# Substitutions in a minibinder against a bacterial glyoxalase-family protein

A phenylalanine on a target loop lies against side chains from two helices of a 78-residue minibinder. The target is a bacterial glyoxalase/fosfomycin resistance/dioxygenase domain-containing protein.

Target sequence: MARLSYVIKFVADMDRAVAFYSETFGFAVKMTSPFWSEVDTGETVLALHPASAENPAGSCQLGFNLDDLRGFYEAGKVTFTAPPKEQHGTLLARMLDCEGAQVSLSG

Starting binder: GGYTVGEKPKTKEELEEKFEALKRLDKVLFFYLLTGPEKVEELKDYIRKHLEELKEAAKEFGDEEVERKAEELLEELR

In silico complex, binder last:
């Protein structure tokens, strides 16, 4: 079972983006920092990340949570760019989608 | 709403909130290895700085558990 647990949105101005999403839609702000902020949209976390040349303002990266990330990794159905690594009780990984875009995984 | 990571804790409850947010940022390092590799060391320094601040605040509040957790995470980042 998989679900879209995060969308990472790259932004030019962190404080402005946090204020925009929380005020426009009434979303709760979970945390803020200069490096990463989280806005709760209910079922999916909107993560805000400073933009760069490689990830320009307005672009996004999808993040999926899997019930069995290790089994998915072992099945070998997709290319992993970072194998599962445990961080504070959660497995984290990265893969490529059908167009070669990076996708974040957690499980 | 929400916790602003860079601010100093003013209550015992804020000690826990700050620790959880810093632990969240430590997880975020995994994403930064791809999405902002040139900023990884800066993010580590930010986490360390605010963990030191949290440890000092926990001492002032007499919160030995938060003090210990902050030190443990600092050791992982060294």
């Amino acid at each position: 079972m998989a679900r879209l647990s995060y969308v990472i949105k790259f932004v030019a101005d962190m404080d402005r983006a946090v204020a925009f999403y929380s005020e426009t839609f009434g979303f709760a702000v979970k945390m803020t920092s200069p490096f990463w902020s989280e806005v709760d949209t209910g079922e999916t976390v909107l993560a805000l990340h400073p933009a760069s040349a490689e990830n320009p303002a307005g672009s996004c990266q999808l993040g999926f949570n899997l019930d069995d990330l290790r089994g998915f990794y072992e099945a070998g159905k997709v290319t992993f760019t970072a194998p599962p690594k445990e961080q504070h009780g959660t497995l984290l990984a990265r893969m490529l989608d059908c167009e070669g875009a990076q996708v974040s995984l957690s499980g | 709403g929400g916790y602003t990571v860079g601010e100093k804790p003013k209550t015992k409850e804020e000690l826990e909130e700050k620790f959880e947010a810093l632990k969240r940022l430590d997880k975020v390092l995994f994403f930064y290895l791809l999405t902002g590799p040139e900023k990884v060391e800066e993010l580590k320094d930010y986490i360390r700085k605010h963990l030191e601040e949290l440890k000092e605040a926990a001492k002032e509040f007499g919160d030995e558990e938060v003090e210990r957790k902050a030190e443990e995470l600092l050791e992982e980042l060294r």

That residue is the target's Phe35. Nearby, the binder's first helix crosses the target's strands, and its N-terminal loop pairs with the target's backbone. All structures and outcomes here are computed, with no measurement behind them. Each trial modifies the parent, the best design so far, and only improvements carry forward.

## 1. Y3N

Flagging Y3N: predicted binding is probably indistinguishable from the parent's. In the binder's N-terminal loop, Tyr3 forms backbone hydrogen bonds with target Lys30 and Thr32. Asparagine keeps the Thr32 bond and adds one to target Val29, while binder Gly2 loses its own. The pairing seems able to rearrange without an aromatic side chain here.

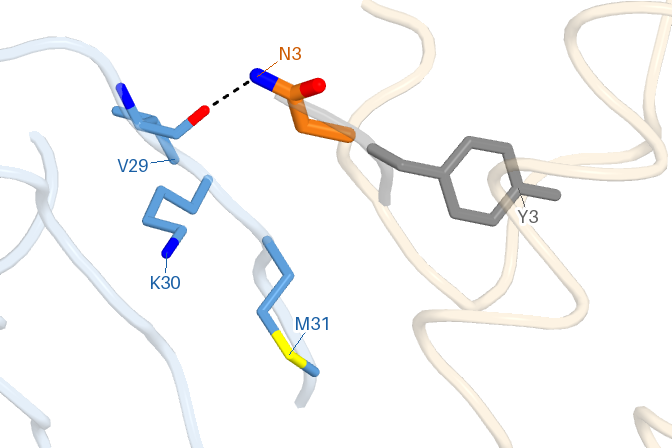
Y3N beside target Val29, Lys30 and Met31, with the old side chain gray, the new one orange and target residues blue. Each close-up shows one of several predicted models, with close polar atoms joined by dashes; the discussion ignores those that don't recur across predictions.

## 2. K27I

Status of K27I: predicted affinity is diminished versus the parent. On helix 1, isoleucine still meets target Gln87 and His88 but cannot make lysine's hydrogen bond to target Thr90. Farther along, binder Thr35 loses target Phe10 and His49, so the cost may arise away from the substitution.

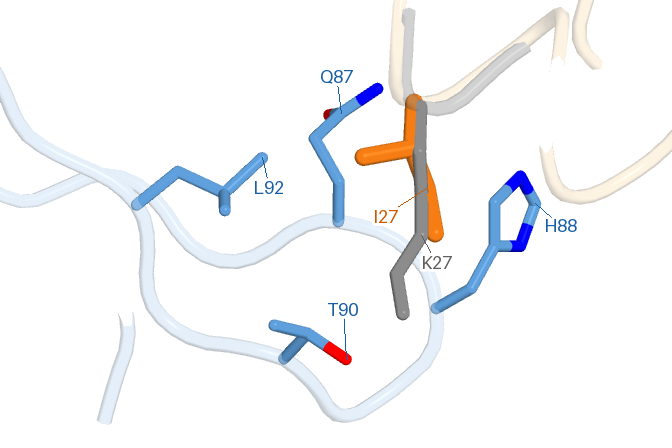
K27I with target Gln87, His88, Thr90 and Leu92.

## 3. Y3S/T4D/F30W

Adding Y3S/T4D/F30W is expected to make binding tighter, and this variant becomes the parent. In the binder's loop, Ser3 preserves the backbone pairing, while Asp4 gives up threonine's hydrogen bond to target Thr32. On helix 1, Trp30 keeps the packing against target Leu92, Ala93 and Arg94, but loses the Ala82 contact and the backbone bond to Arg94. The larger ring may cover this patch better, though no single substitution can take the credit.

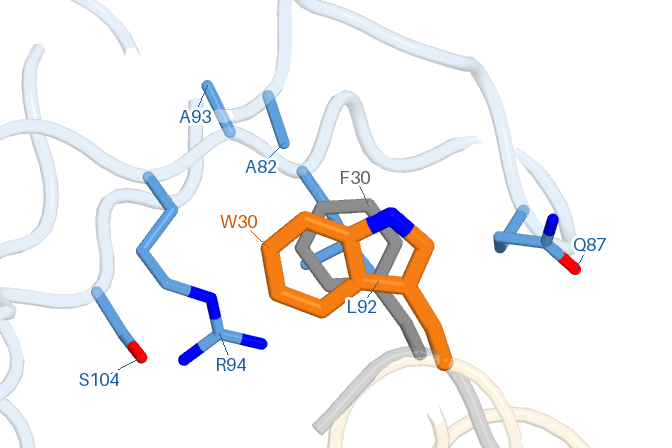
F30W among target residues including Ala82, Leu92, Ala93 and Arg94.

## 4. E42Q

The binder bearing E42Q is predicted to engage the target as tightly as the parent does. At this helix 2 position, glutamate and glutamine both rest against target Phe35, suggesting that their shared shape matters more than charge.

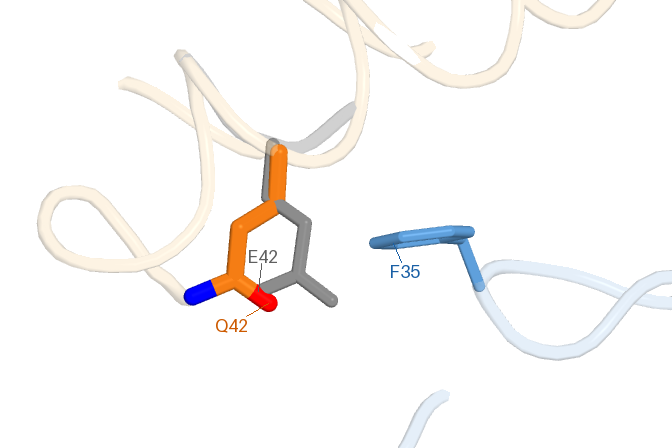
E42Q next to target Phe35.

## 5. Y32K

Against the target, the Y32K variant is predicted to perform worse than the parent. On helix 1, Tyr32 contacts target Phe35 and His49 and hydrogen-bonds to the Phe35 backbone. Lysine finds no lasting partner, and binder Phe31 loses target Trp36. A flexible, charged chain apparently cannot replace a flat ring tipped with a hydroxyl.

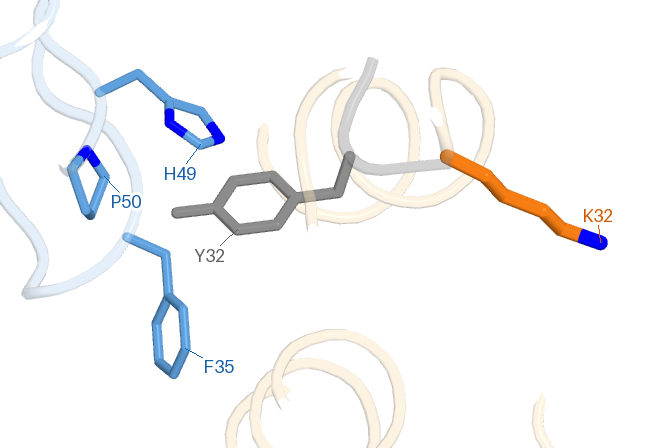
Y32K with target Phe35, His49 and Pro50.

## 6. G1Y/Y32N/L34N

Flagging G1Y/Y32N/L34N: modelled binding is probably far looser than the parent's. The binder's terminal Tyr1 gains packing against target Val29, but Asn32 loses the tyrosine's hold on target Phe35 and His49. Binder Asn34 trades leucine's contact with target Arg94 for a hydrogen bond to His49, which binder Thr35 releases. Removing two large side chains from helix 1 plausibly does the damage, although the effects are not separated.

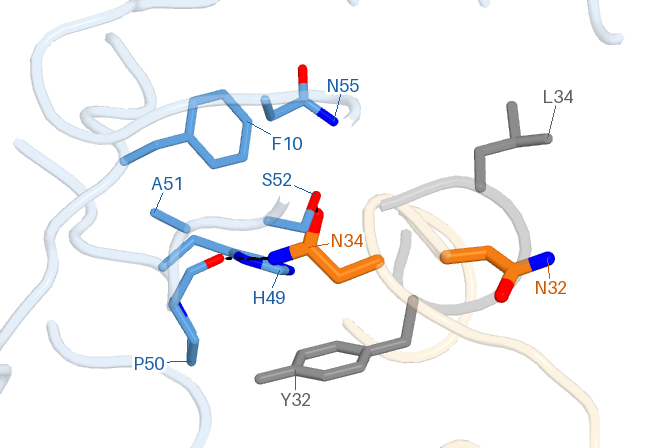
L34N and Y32N near target Phe10, His49 and Asn55, with the old binder laid onto the new pose.

## 7. G2N

Status of G2N: computed affinity is retained from the parent. Asparagine drops glycine's backbone bond to target Val29, and binder Ser3 loses its bond to target Lys30. This outer end of the loop pairing appears to contribute little.

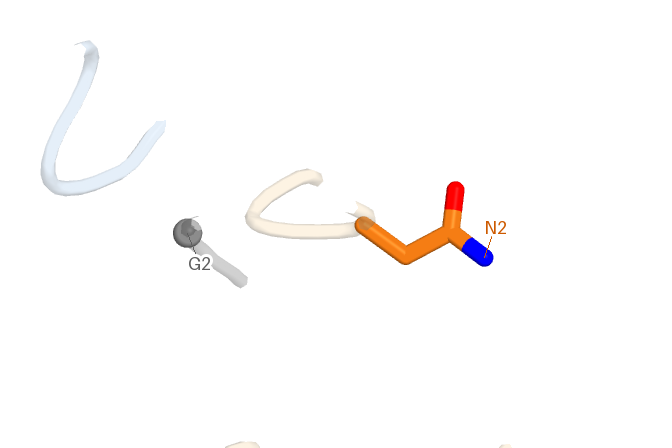
G2N, with the old binder overlaid on the new pose and no target residue close enough to draw.

## 8. L43M

Adding L43M to the binder is expected to weaken binding. Both side chains reach from helix 2 to target Phe35, but in the variant binder Lys27 loses target Gln87 and binder Thr35 loses target Phe10. Branched leucine may seat the helices better than the more flexible methionine.

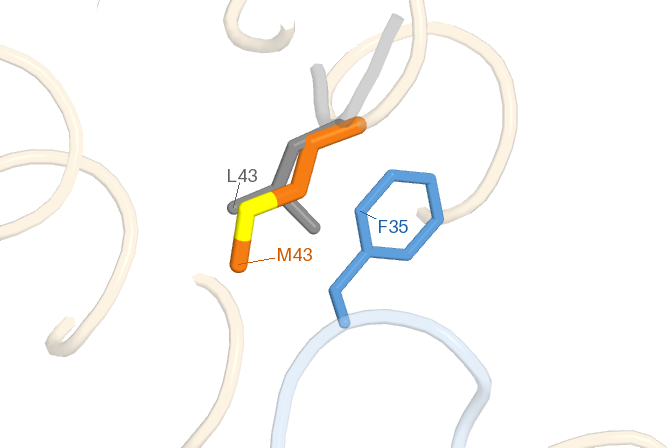
L43M beside target Phe35.

## 9. K39M

The binder bearing K39M is modelled as engaging the target less tightly than the parent does. Lys39 on helix 2 only grazes target Phe35, whereas methionine settles against it, and binder Trp30 gains target Ala82. These added contacts do not explain the decline.

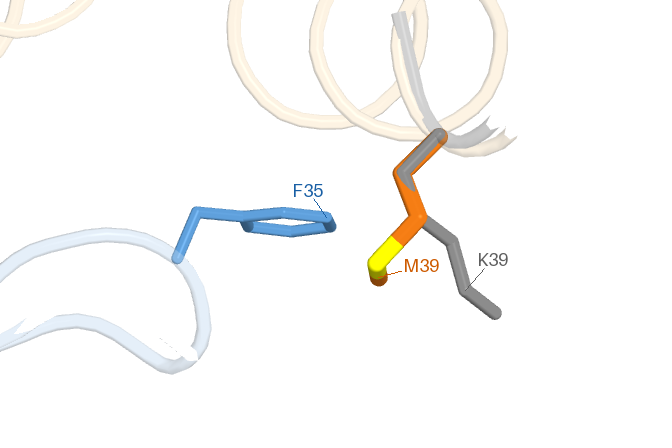
K39M near target Phe35.

## 10. F31Y/T35N/L43I

Against the target, the F31Y/T35N/L43I variant is predicted to perform far worse than the parent. The pose shifts. With its added hydroxyl, binder Tyr31 keeps target Ile8 and Trp36 but exchanges Tyr6 and Ser104 for Phe10 and His49. Binder Asn35 abandons those last two, which threonine contacts, and bonds to target Arg94, while binder Ile43 stays against target Phe35. Extra polarity on helix 1 may suit this largely hydrophobic surface poorly, but no substitution is tested alone.

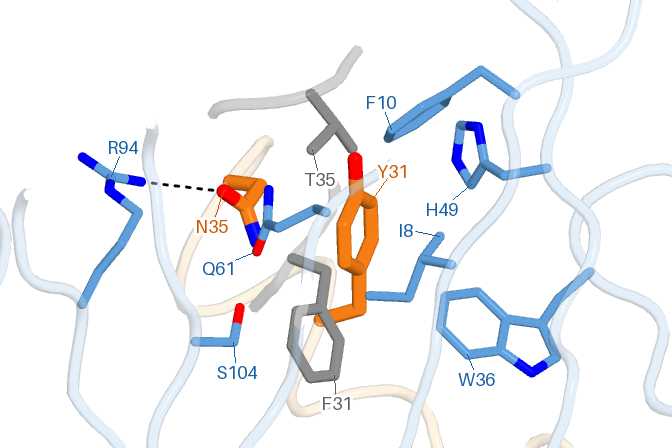
F31Y and T35N among target residues including Ile8, Phe10, Trp36, His49 and Arg94.

## 11. K23S

Flagging K23S: predicted binding is probably looser than the parent's. Lys23 on helix 1 lies against target His88, and serine seems too short to reach it. Binder Lys27 also loses its bond to target Thr90, and binder Trp30 swaps target Arg94 for Lys85.

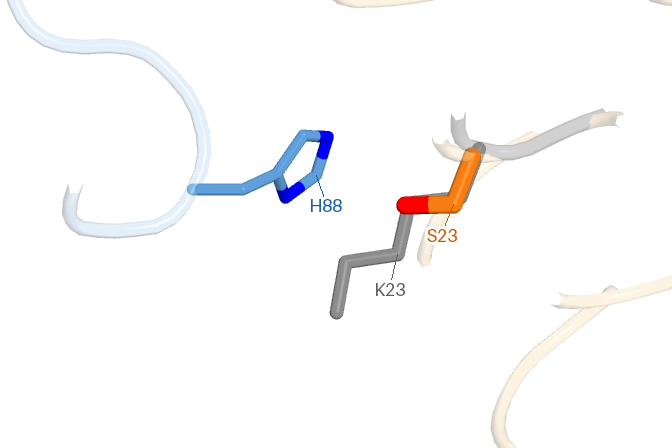
K23S beside target His88.

## 12. V28L

Status of V28L: computed affinity falls below the parent's. Both residues touch target Trp36 from helix 1, but with leucine, binder Trp30 changes partners and binder Thr35 loses target Phe10. The extra bulk against a broad aromatic ring may nudge the helix out of place.

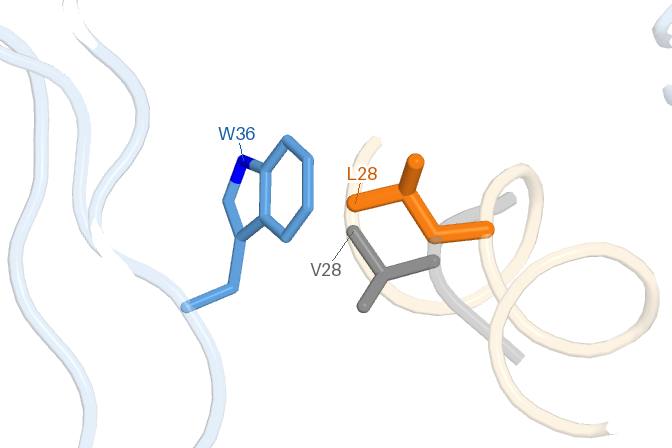
V28L against target Trp36.

## 13. K27I

Adding K27I to the current parent is expected to leave binding about the same. Isoleucine keeps target His88 while losing Gln87 and the Thr90 hydrogen bond. Unlike in trial 2, binder Thr35 keeps its contacts, which may be why the same substitution is tolerated in this background. The parent retains lysine.

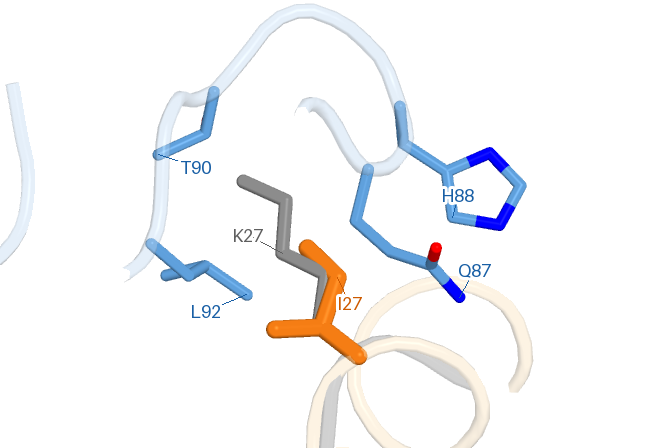
K27I near target Gln87, His88, Thr90 and Leu92.

## 14. G2I

The binder bearing G2I is predicted to hold the target as tightly as the parent does. As with G2N, the loop's backbone bonds to target Val29 and Lys30 disappear. Polar and hydrophobic replacements fare alike, consistent with neither finding a stable partner.

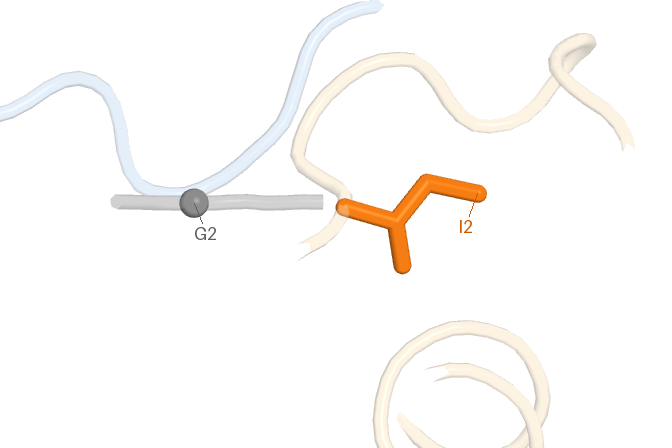
G2I, with the old binder superimposed on the new pose and no target residue near enough to show.

## 15. R24T

Against the target, the R24T variant is predicted to perform better than the parent, and replaces it. Threonine on helix 1 keeps the contact with target Met31 but gives up arginine's salt bridge to target Glu38. Binder Trp30 leaves target Arg94 for Lys85 and Gln87, binder Phe31 gains target His49, and binder Lys27 loses its bond to target Thr90. The compact side chain may let the aromatic rings settle better, outweighing the lost polar bonds.

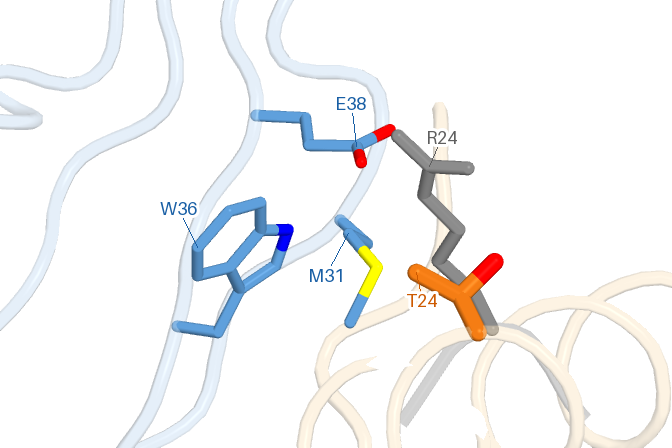
R24T with target Met31, Trp36 and Glu38.

## 16. L73Q

Flagging L73Q: modelled binding is probably looser than the new parent's. On helix 3, glutamine meets target His88, which leucine scarcely reaches, while binder Phe31 loses target Gln61. Replacing leucine with a polar residue may disturb the binder's own packing, though the contacts do not establish this.

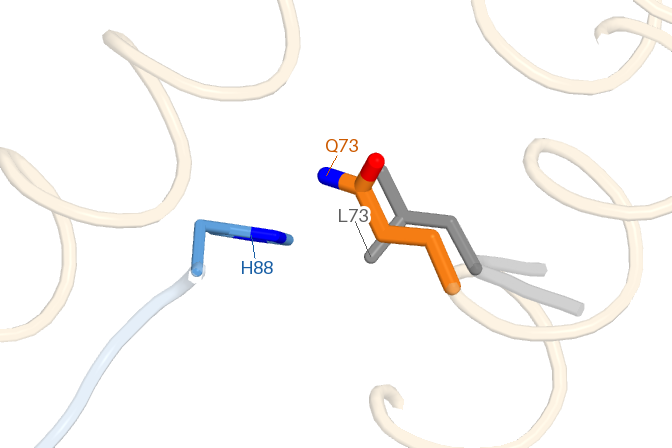
L73Q near target His88.

## 17. R48I

Status of R48I: predicted affinity is lower than the parent's. Neither residue at this helix 2 position makes lasting contact with the target, yet binder Phe31 loses target Ile8, Trp36 and Gln61. The effect is presumably indirect, perhaps through the arrangement of the helices.

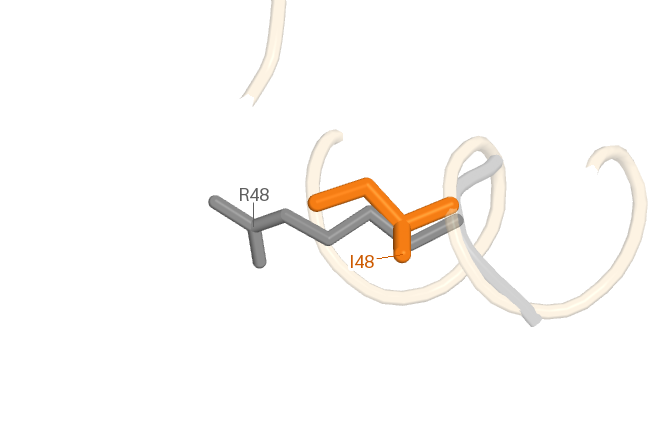
R48I, with no target residue close enough to draw.

## The resulting design

The best design comes from trial 15. It carries Y3S/T4D/R24T/F30W and is predicted to bind better than the starting binder, with a confidently modelled interface.

Final binder: GGSDVGEKPKTKEELEEKFEALKTLDKVLWFYLLTGPEKVEELKDYIRKHLEELKEAAKEFGDEEVERKAEELLEELR

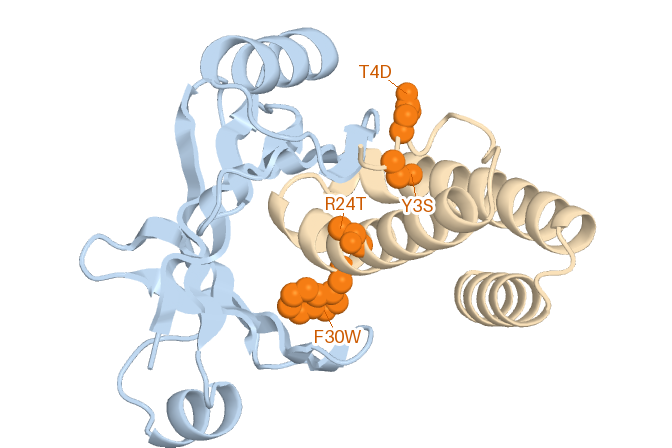
The whole final complex, with the target pale blue, the binder pale orange and side chains that differ from the start as orange spheres.

## What this target wants

The predictions favor an aromatic stretch on binder helix 1: Phe31 against target Ile8 and Trp36, and Tyr32 against target Phe35 and His49. Binder Trp30 fits beside target Leu92, although its benefit is seen only in combination. Around these rings, the favored binder residues are a compact Thr24 at target Met31, a small Val28 at target Trp36, a long Lys23 at target His88 and a hydrogen-bonding Thr35 at target His49.

On helix 2, Leu43 is favored over methionine against target Phe35. Binder Ser3 and Val5 pair with target Thr32 through their backbones, and binder positions 2, 3 and 42 tolerate the replacements tried.

The predictions argue against replacing the ring at binder position 32 with a flexible polar chain, enlarging 28 or shortening 23. They also favor keeping binder Lys39, Arg48 and Leu73, which have little or no contact with the target but fare better than their tested replacements.